# Design review: a minibinder against an LprI domain protein

The target is the lysozyme inhibitor LprI N-terminal domain-containing protein from Hyphomicrobiales.

Target sequence: MMPRRAILTMVTAIALASASGAAWAGDYAPLNCHKASSPAEKTICSSYPLGQSEARMATLFSVATSLVAMGQRGDIQDAQRNWLASRDACGKDIGCLDAAYQRRIGALNNVIANIASHGPY

Starting binder sequence: ELSPKELYEIAKKKAIKTLKKFVKANKKSKEAKKAAKELLKELLEELSELQGYNPKPEGYSEEELEEMFKEIESDDD

Computed backbone of the complex, before any changes:
């Protein structure tokens, strides 16, 4: 029969390992190529055009979140998280990844243009 | 209520800061610095269009761009 302290230690170790996954979820951008782990992330980090798209997307995301109120910032961040999952589903497919970036860049441009026409809340 | 000029300047400052993070995240490689420089030029034009404000109708001079590039490449946060 395992002692209760051994069970807690095992659970704690598993929890620490699970916390490693949060590293990709920092500010949701930019991608850290030192920690790239998925096939999509590795492909982005080895492709100059995709790396430029990542930098553009990360910049627009940072701009959009800086220009809006906290409630809208949360919505933009939630959309980013969902988009990251969709991007990663592309795997190594360059065309899929490029289309994903163009879609997200377009969405962020729309957010920024809307702020310019209505002002921040 | 922020003016178009104020919105553009906030966006520009944030773009420079984000490109600085991008360059650092890529070990300040020549490829990352080149990409950041090219992207900065493109983003300044795009932000001007999106914000409806053009502070430099003639475009930024190479000296002005170089000052912004120095900030992107710096070790300061």
């Amino acid at each position: 029969m395992m002692p209760r302290r051994a069970i807690l230690t095992m659970v704690t170790a598993i929890a620490l390992a699970s916390a490693s996954g949060a590293a990709w979820a920092g500010d949701y951008a930019p991608l850290n190529c030192h920690k790239a782990s998925s096939p999509a992330e590795k492909t982005i980090c080895s492709s100059y055009p995709l790396g430029q798209s990542e930098a553009r997307m990360a910049t627009l995301f940072s701009v959009a979140t800086s220009l809006v109120a906290m409630g809208q910032r949360g919505d933009i961040q939630d959309a980013q998280r969902n988009w990251l999952a969709s991007r990663d589903a592309c795997g190594k497919d360059i065309g899929c990844l490029d289309a994903a970036y163009q879609r997200r860049i377009g969405a962020l441009n729309n957010v920024i243009a809307n702020i310019a026409s209505h002002g921040p809340y | 209520e922020l003016s178009p000029k104020e919105l553009y300047e906030i966006a520009k400052k944030k773009a420079i800061k984000t490109l600085k993070k991008f360059v650092k995240a890529n070990k300040k490689s020549k490829e990352a610095k080149k990409a950041a420089k090219e992207l900065l030029k493109e983003l300044l034009e795009e932000l001007s269009e999106l914000q409806g404000y053009n502070p430099k109708p003639e475009g930024y001079s190479e000296e002005e761009l170089e000052e912004m590039f120095k900030e992107i490449e710096s070790d300061d946060d």

All structures and changes in binding described here are computed predictions, not measurements.

## Round 1: I10T

On this prediction, I10T would make binding weaker. Ile10, in the binder's first helix, rests against target Leu67, and the threonine variant cannot be placed reliably. A smaller, polar side chain probably covers that leucine less well.

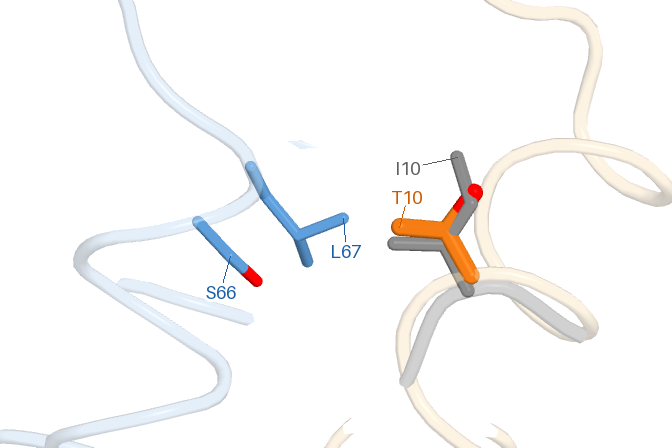
I10T beside target Ser66 and Leu67, with the old side chain gray, the new one orange and target residues blue. In every panel, a dashed line is a polar contact in that particular model; the text follows the consensus of the predictions, so the two can differ.

## Round 2: K27I

Predicted affinity for the K27I variant stays about the same. Both side chains at this binder loop position lie against target His34, suggesting that the charge is dispensable. Elsewhere, binder Leu50 gains target Ala113, while binder Leu2 leaves target Pro120 and binder Glu38 loses its hydrogen bonds to target Tyr48 and Gln52. The substitution is not kept.

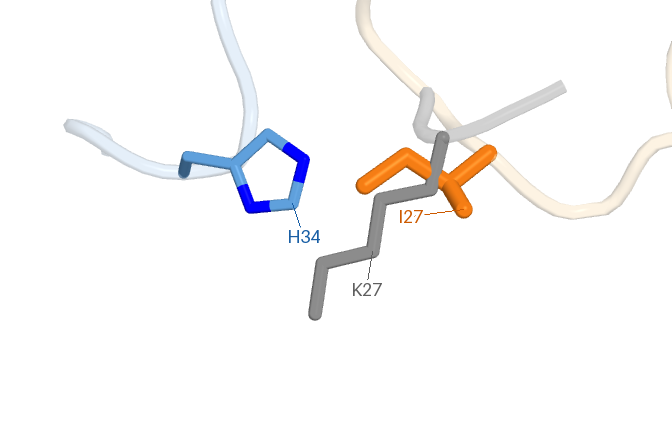
K27I beside target His34.

## Round 3: E46Y

If E46Y is made, the binder is expected to bind worse. Glu46, in the binder's second helix, forms a salt bridge with target Arg56 and a hydrogen bond to target Asn109. Tyrosine yields no dependable bound structure, plausibly because a bulky neutral ring cannot replace that charge pairing.

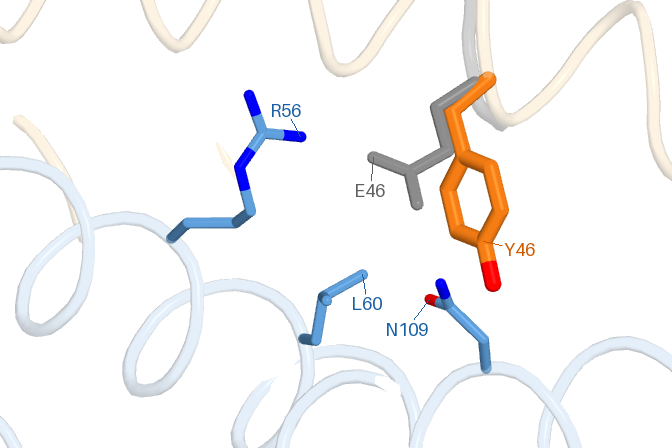
E46Y overlaid on the earlier pose, with target Arg56, Leu60 and Asn109.

## Round 4: K14F

The modelled effect of K14F is a looser hold on the target. Binder Lys14 lies along target Ser62, Val63 and Ser66, whereas the variant's placement is uncertain. A rigid ring may suit this partly polar surface less well than a flexible chain with a charged tip.

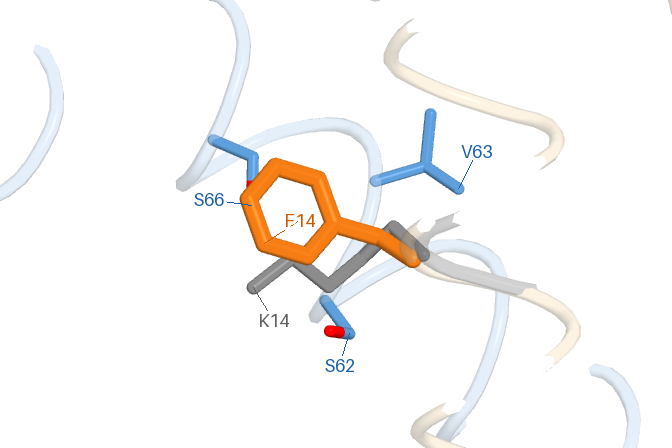
K14F overlaid on the earlier pose, with target Ser62, Val63 and Ser66.

## Round 5: L7F

Under L7F, computed affinity moves downward. Binder Leu7, in the first helix, only grazes target Leu67, Ile115, Ala116 and Pro120. Phenylalanine may be the wrong shape for this nonpolar patch, although there is no trustworthy variant structure to confirm that.

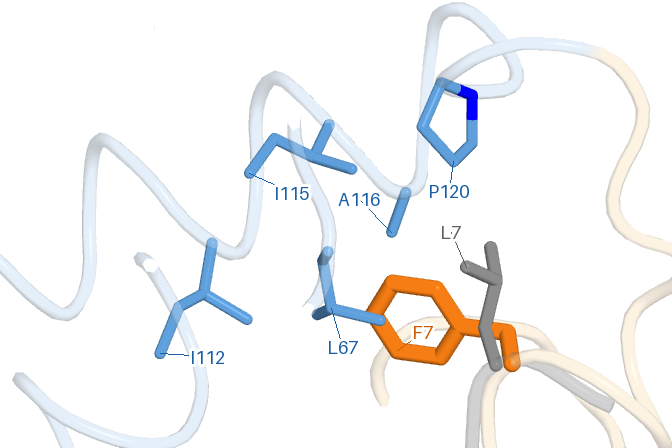
L7F among target Leu67, Ile112, Ile115, Ala116 and Pro120.

## Round 6: A15K

A15K seems to hurt predicted binding badly. Binder Ala15, in the first helix, sits just within reach of target Thr59 and Val63, and the variant finds no convincing fit. There is probably too little room here for a long, charged side chain.

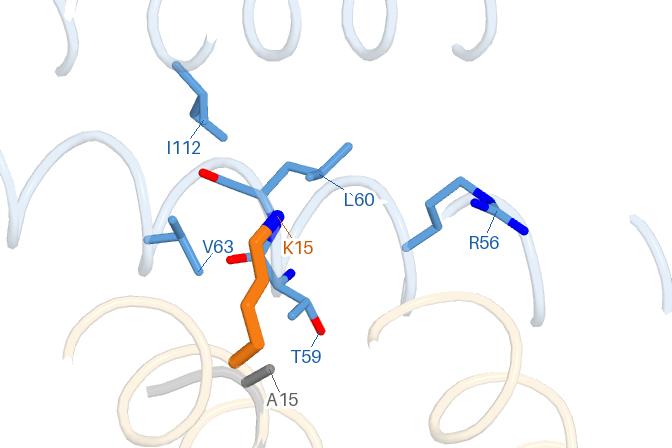
A15K overlaid on the earlier pose, with target Arg56, Thr59, Leu60, Val63 and Ile112.

## Round 7: I10F

On this prediction, I10F would weaken binding. The contact between binder Ile10 and target Leu67 gives way to an uncertain complex. Since threonine also does worse, the position seems to depend on shape as well as hydrophobicity.

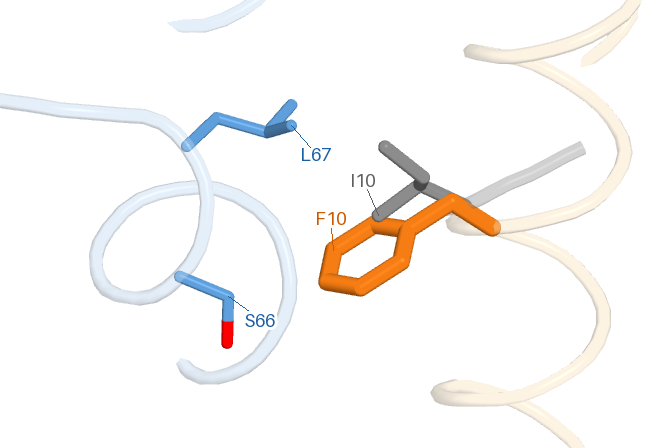
I10F beside target Ser66 and Leu67.

## Round 8: T18V

Predicted affinity for the T18V variant goes down. Binder Thr18, in the first helix, nestles against target Ala58, Thr59 and Ser62 and hydrogen-bonds to that serine. The variant has no reliable placement, but valine is nearly the same size, so the missing hydroxyl is the likely cause.

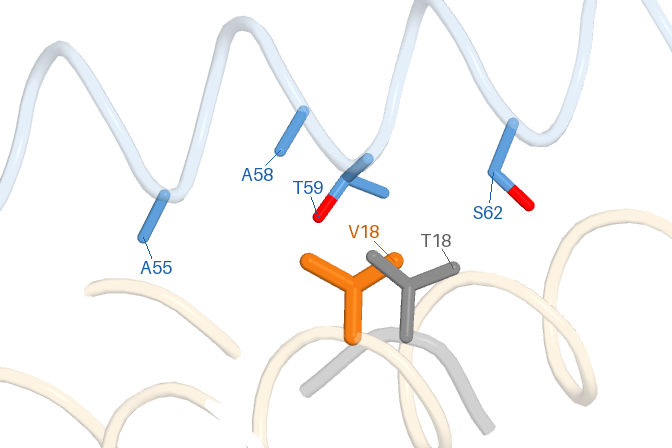
T18V with target Ala55, Ala58, Thr59 and Ser62.

## Round 9: K14R

With K14R, the binder is expected to bind worse. Arginine retains the charge of binder Lys14, yet no clear fit against target Ser62, Val63 and Ser66 emerges. Together with K14F, this suggests that lysine's slender shape matters. The starting design remains the running best.

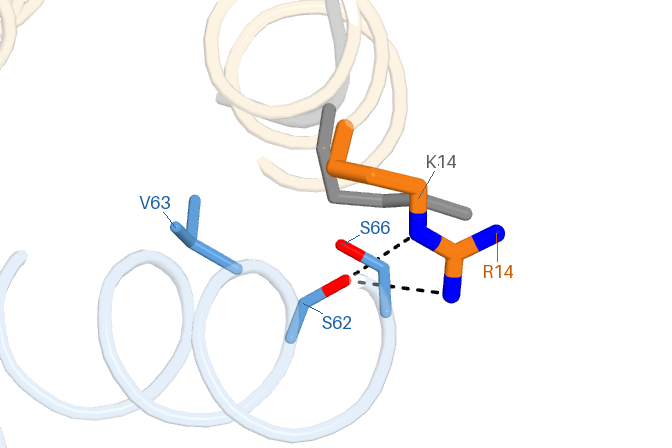
K14R with target Ser62, Val63 and Ser66.

## Round 10: F22Y

The modelled effect of F22Y is a much tighter hold. Binder Phe22, in the first helix, leans on target Ala55. Tyrosine keeps that contact and adds a hydrogen bond to the backbone of target Gly51, which has no side chain to obstruct an approach. The added hydroxyl probably explains the gain, which comes despite binder Leu2 leaving target Pro120. This variant becomes the running best.

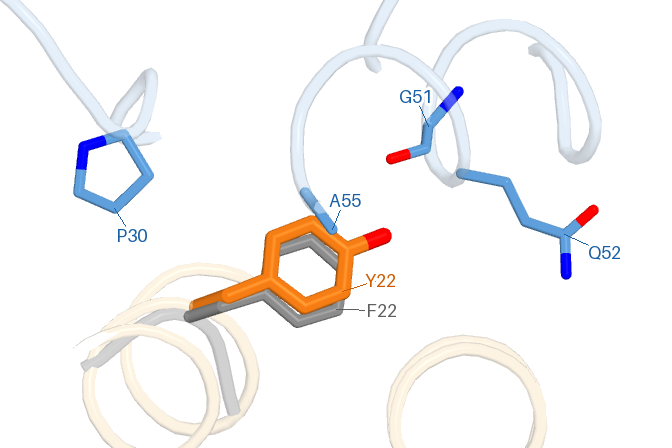
F22Y with target Pro30, Gly51, Gln52 and Ala55.

## Round 11: K27G

Under K27G, computed affinity moves sharply downward. Glycine all but gives up the contact with target His34. Hydrogen bonds also disappear from binder Tyr22 to target Gly51 and from binder Glu38 to target Tyr48 and Gln52. Because isoleucine is tolerated, the loop probably needs a side chain to cover the histidine or to limit its own flexibility.

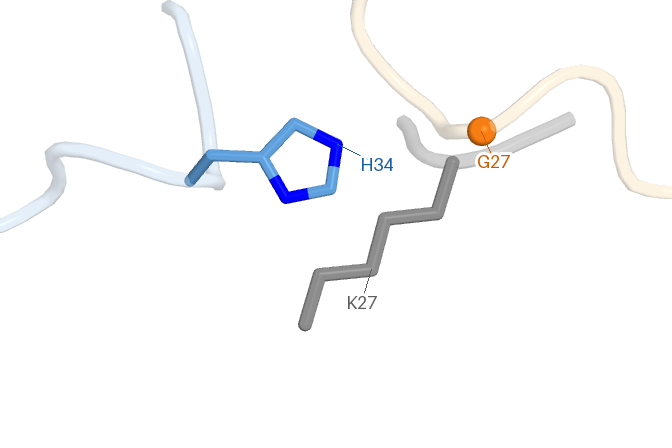
K27G beside target His34.

## Round 12: L7M

L7M seems to help predicted binding. In the running best, binder Leu7 only brushes target Leu67, while methionine settles against target Ala116. Its flexible, unbranched chain may reach into this patch in a way that leucine and phenylalanine cannot. Binder Lys14 loses contact with target Ser62, but L7M is carried forward with F22Y.

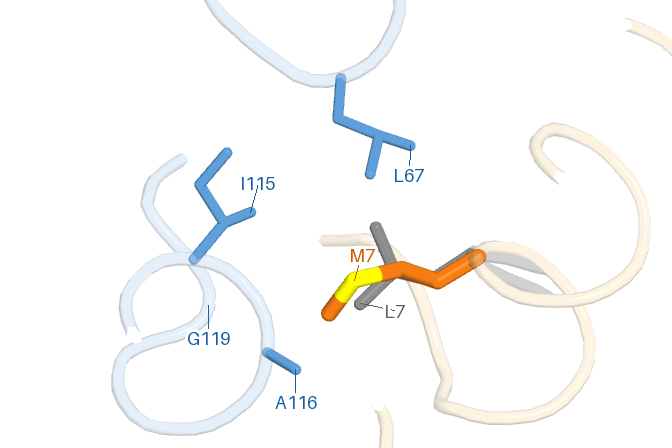
L7M with target Leu67, Ile115, Ala116 and Gly119.

## Round 13: A35I

On this prediction, A35I would make little difference to binding. Binder Ala35, in the second helix, touches target Tyr48, and isoleucine extends that contact to target Gly51 and Gln52. Packing also grows elsewhere, but binder Tyr22 loses its hydrogen bond to target Gly51, as does the backbone of binder Lys24 to target His34. These changes may cancel, and alanine stays.

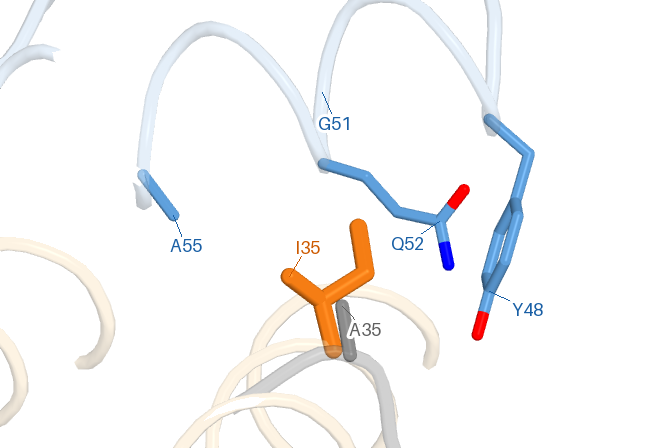
A35I with target Tyr48, Gly51, Gln52 and Ala55.

## Round 14: E31L

Predicted affinity for the E31L variant goes down steeply. Binder Glu31, in the second helix, hardly meets target Tyr48, whereas leucine presses against it. However, binder Lys24 and Lys27 lose their contacts with target His34, and binder Ala25 loses its backbone hydrogen bond with target Cys33. The new packing appears to cost the binder its grip on this target loop.

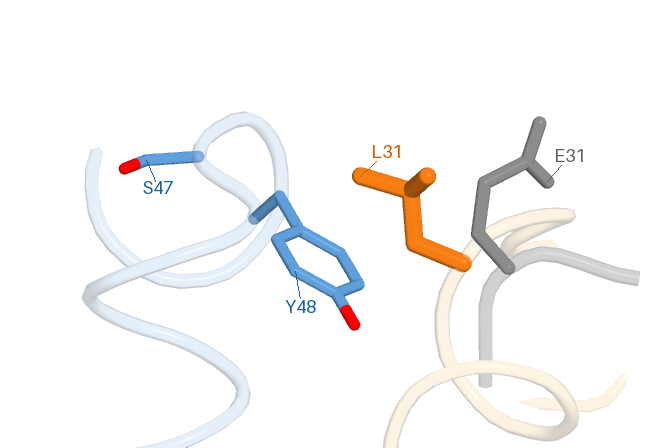
E31L beside target Ser47 and Tyr48.

## Round 15: A25K

If A25K is made, the binder is expected to bind far worse. Binder Ala25, near the end of the first helix, pairs backbone to backbone with target Cys33. Lysine instead hydrogen-bonds to the backbone of target Pro30 and lies against target Leu31 and Asn32. The salt bridge from binder Lys21 to target Asp27 is lost, as are the contacts of binder Met7 and Ala35 with target Ala116 and Tyr48, respectively. Such scattered losses suggest that the whole binder shifts.

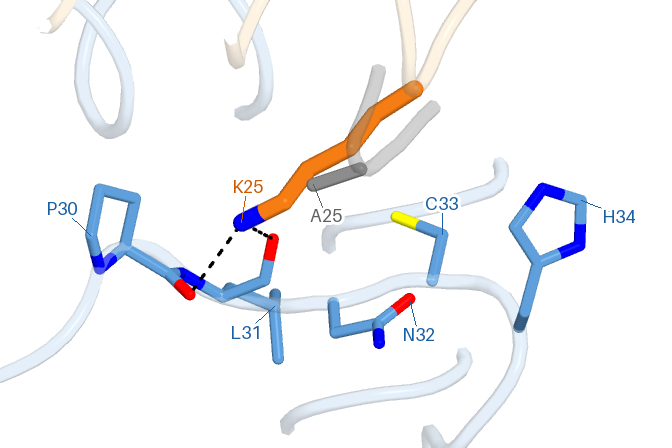
A25K beside the target loop from Pro30 to His34.

## Round 16: A25Q

A25Q leaves the modelled hold neither clearly tighter nor looser. Glutamine preserves the backbone bond with target Cys33 and adds contact with target Asn32, while binder Lys14 trades target Ser66 for Ser62. A longer side chain therefore fits, and lysine's penalty more likely reflects its charge or the lost backbone pairing. The running best keeps alanine.

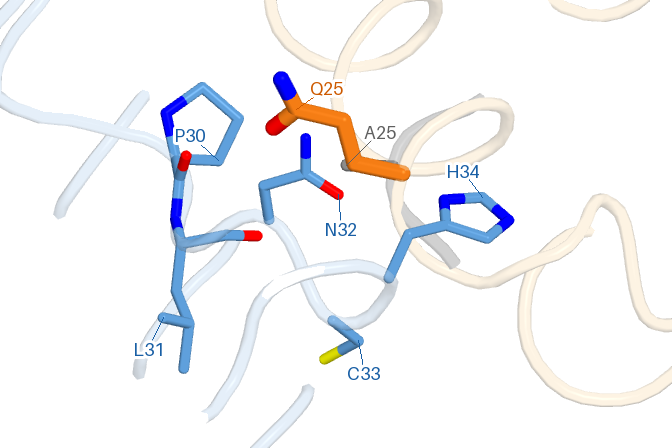
A25Q beside the target loop from Pro30 to His34.

## Round 17: L39S

Under L39S, computed affinity drops sharply. Binder Leu39, in the second helix, covers target Gln52, Ala55 and Arg56. Serine still touches the alanine and hydrogen-bonds to the arginine's backbone, but binder Met7, Lys14 and Thr18 lose target Ala116, Val63 and Thr59, respectively. Leucine's nonpolar bulk probably helps seat both helices, a job the new hydrogen bond does not do.

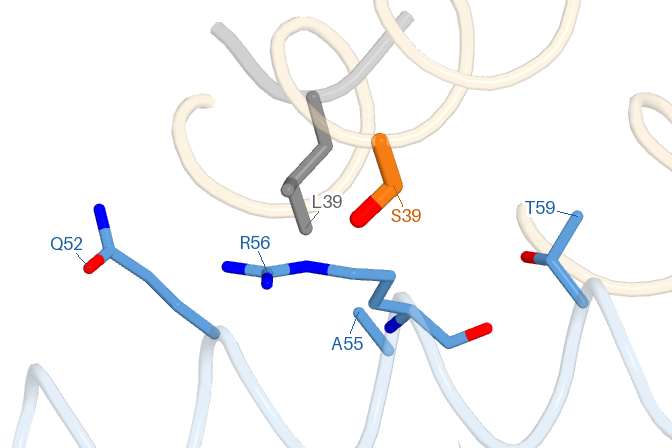
L39S with target Gln52, Ala55, Arg56 and Thr59.

## Round 18: E42I

E42I seems to hurt predicted binding severely. Binder Glu42, in the second helix, forms a salt bridge with target Arg56, while isoleucine makes no lasting target contact. Backbone hydrogen bonds to the target loop also rearrange, with binder Ala25 switching from target Cys33 to His34. As with E46Y, removing an acid near the arginine is a plausible cause.

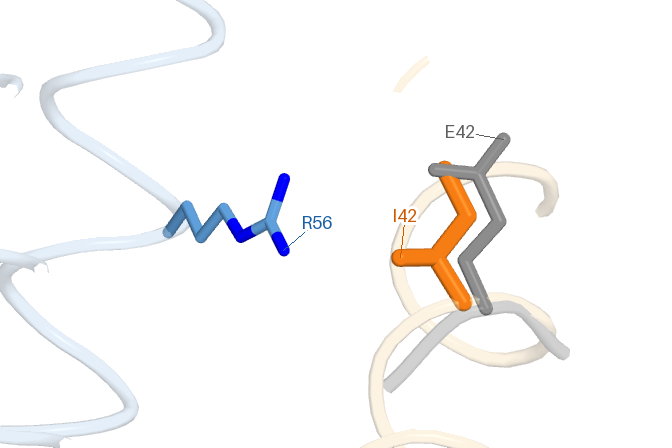
E42I beside target Arg56, with the old binder overlaid on the new pose.

## Round 19: Q51L

On this prediction, Q51L would make binding stronger. Binder Gln51, in the second helix, touches target Ala116, whereas leucine lies against target Ile112. Pairing nonpolar side chains likely accounts for the gain. Binder Lys14 also regains target Ser62, although binder Lys24 loses its backbone hydrogen bond to target His34. The substitution is kept.

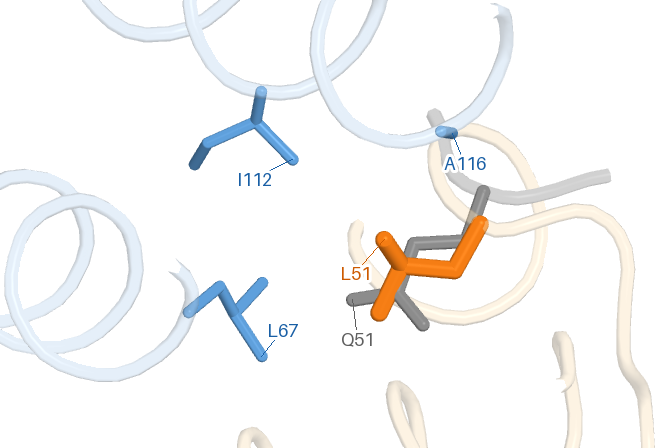
Q51L with target Leu67, Ile112 and Ala116.

## The final design and what the target wants

The best design overall is L7M/F22Y/Q51L, which has a confidently modelled interface and is predicted to bind far better than the start.

Final binder sequence: ELSPKEMYEIAKKKAIKTLKKYVKANKKSKEAKKAAKELLKELLEELSELLGYNPKPEGYSEEELEEMFKEIESDDD

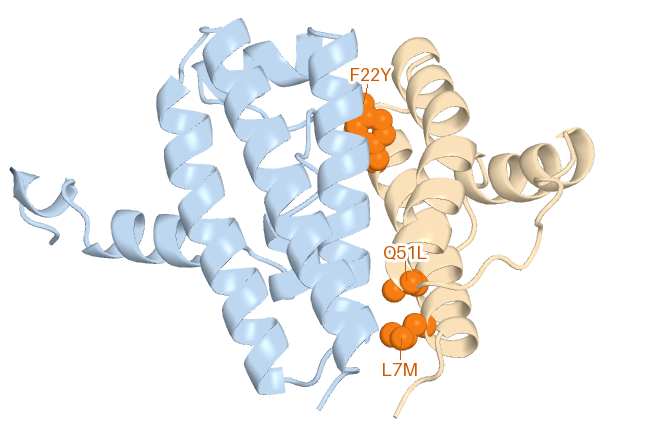
The final complex, with the target pale blue, the binder pale orange and the L7M/F22Y/Q51L side chains as orange spheres.

The predictions favor aliphatic side chains against target Leu67, Ile112 and Ala116, supplied by binder Met7, Ile10 and Leu51. Along the binder's first helix, they favor a slender Lys14, a small Ala15, and hydroxyls on Thr18 and Tyr22 for target Ser62 and the Gly51 backbone. Tyr22 brings the largest predicted gain.

On the binder's second helix, they favor the bulk of Leu39 and acids at positions 42 and 46 near target Arg56, although only Glu46 shows that salt bridge in the final model. At the target loop, they favor keeping the backbone of binder residue 25 paired with target Cys33, and a side chain at binder position 27 against target His34.

The binder substitutions to avoid are aromatic rings at 7, 10, 14 and 46, small polar residues at 10 and 39, arginine at 14, lysine at 15 and 25, glycine at 27, and nonpolar replacements at 18, 31 and 42. Added local contact often fails to raise predicted affinity when existing contacts are lost elsewhere.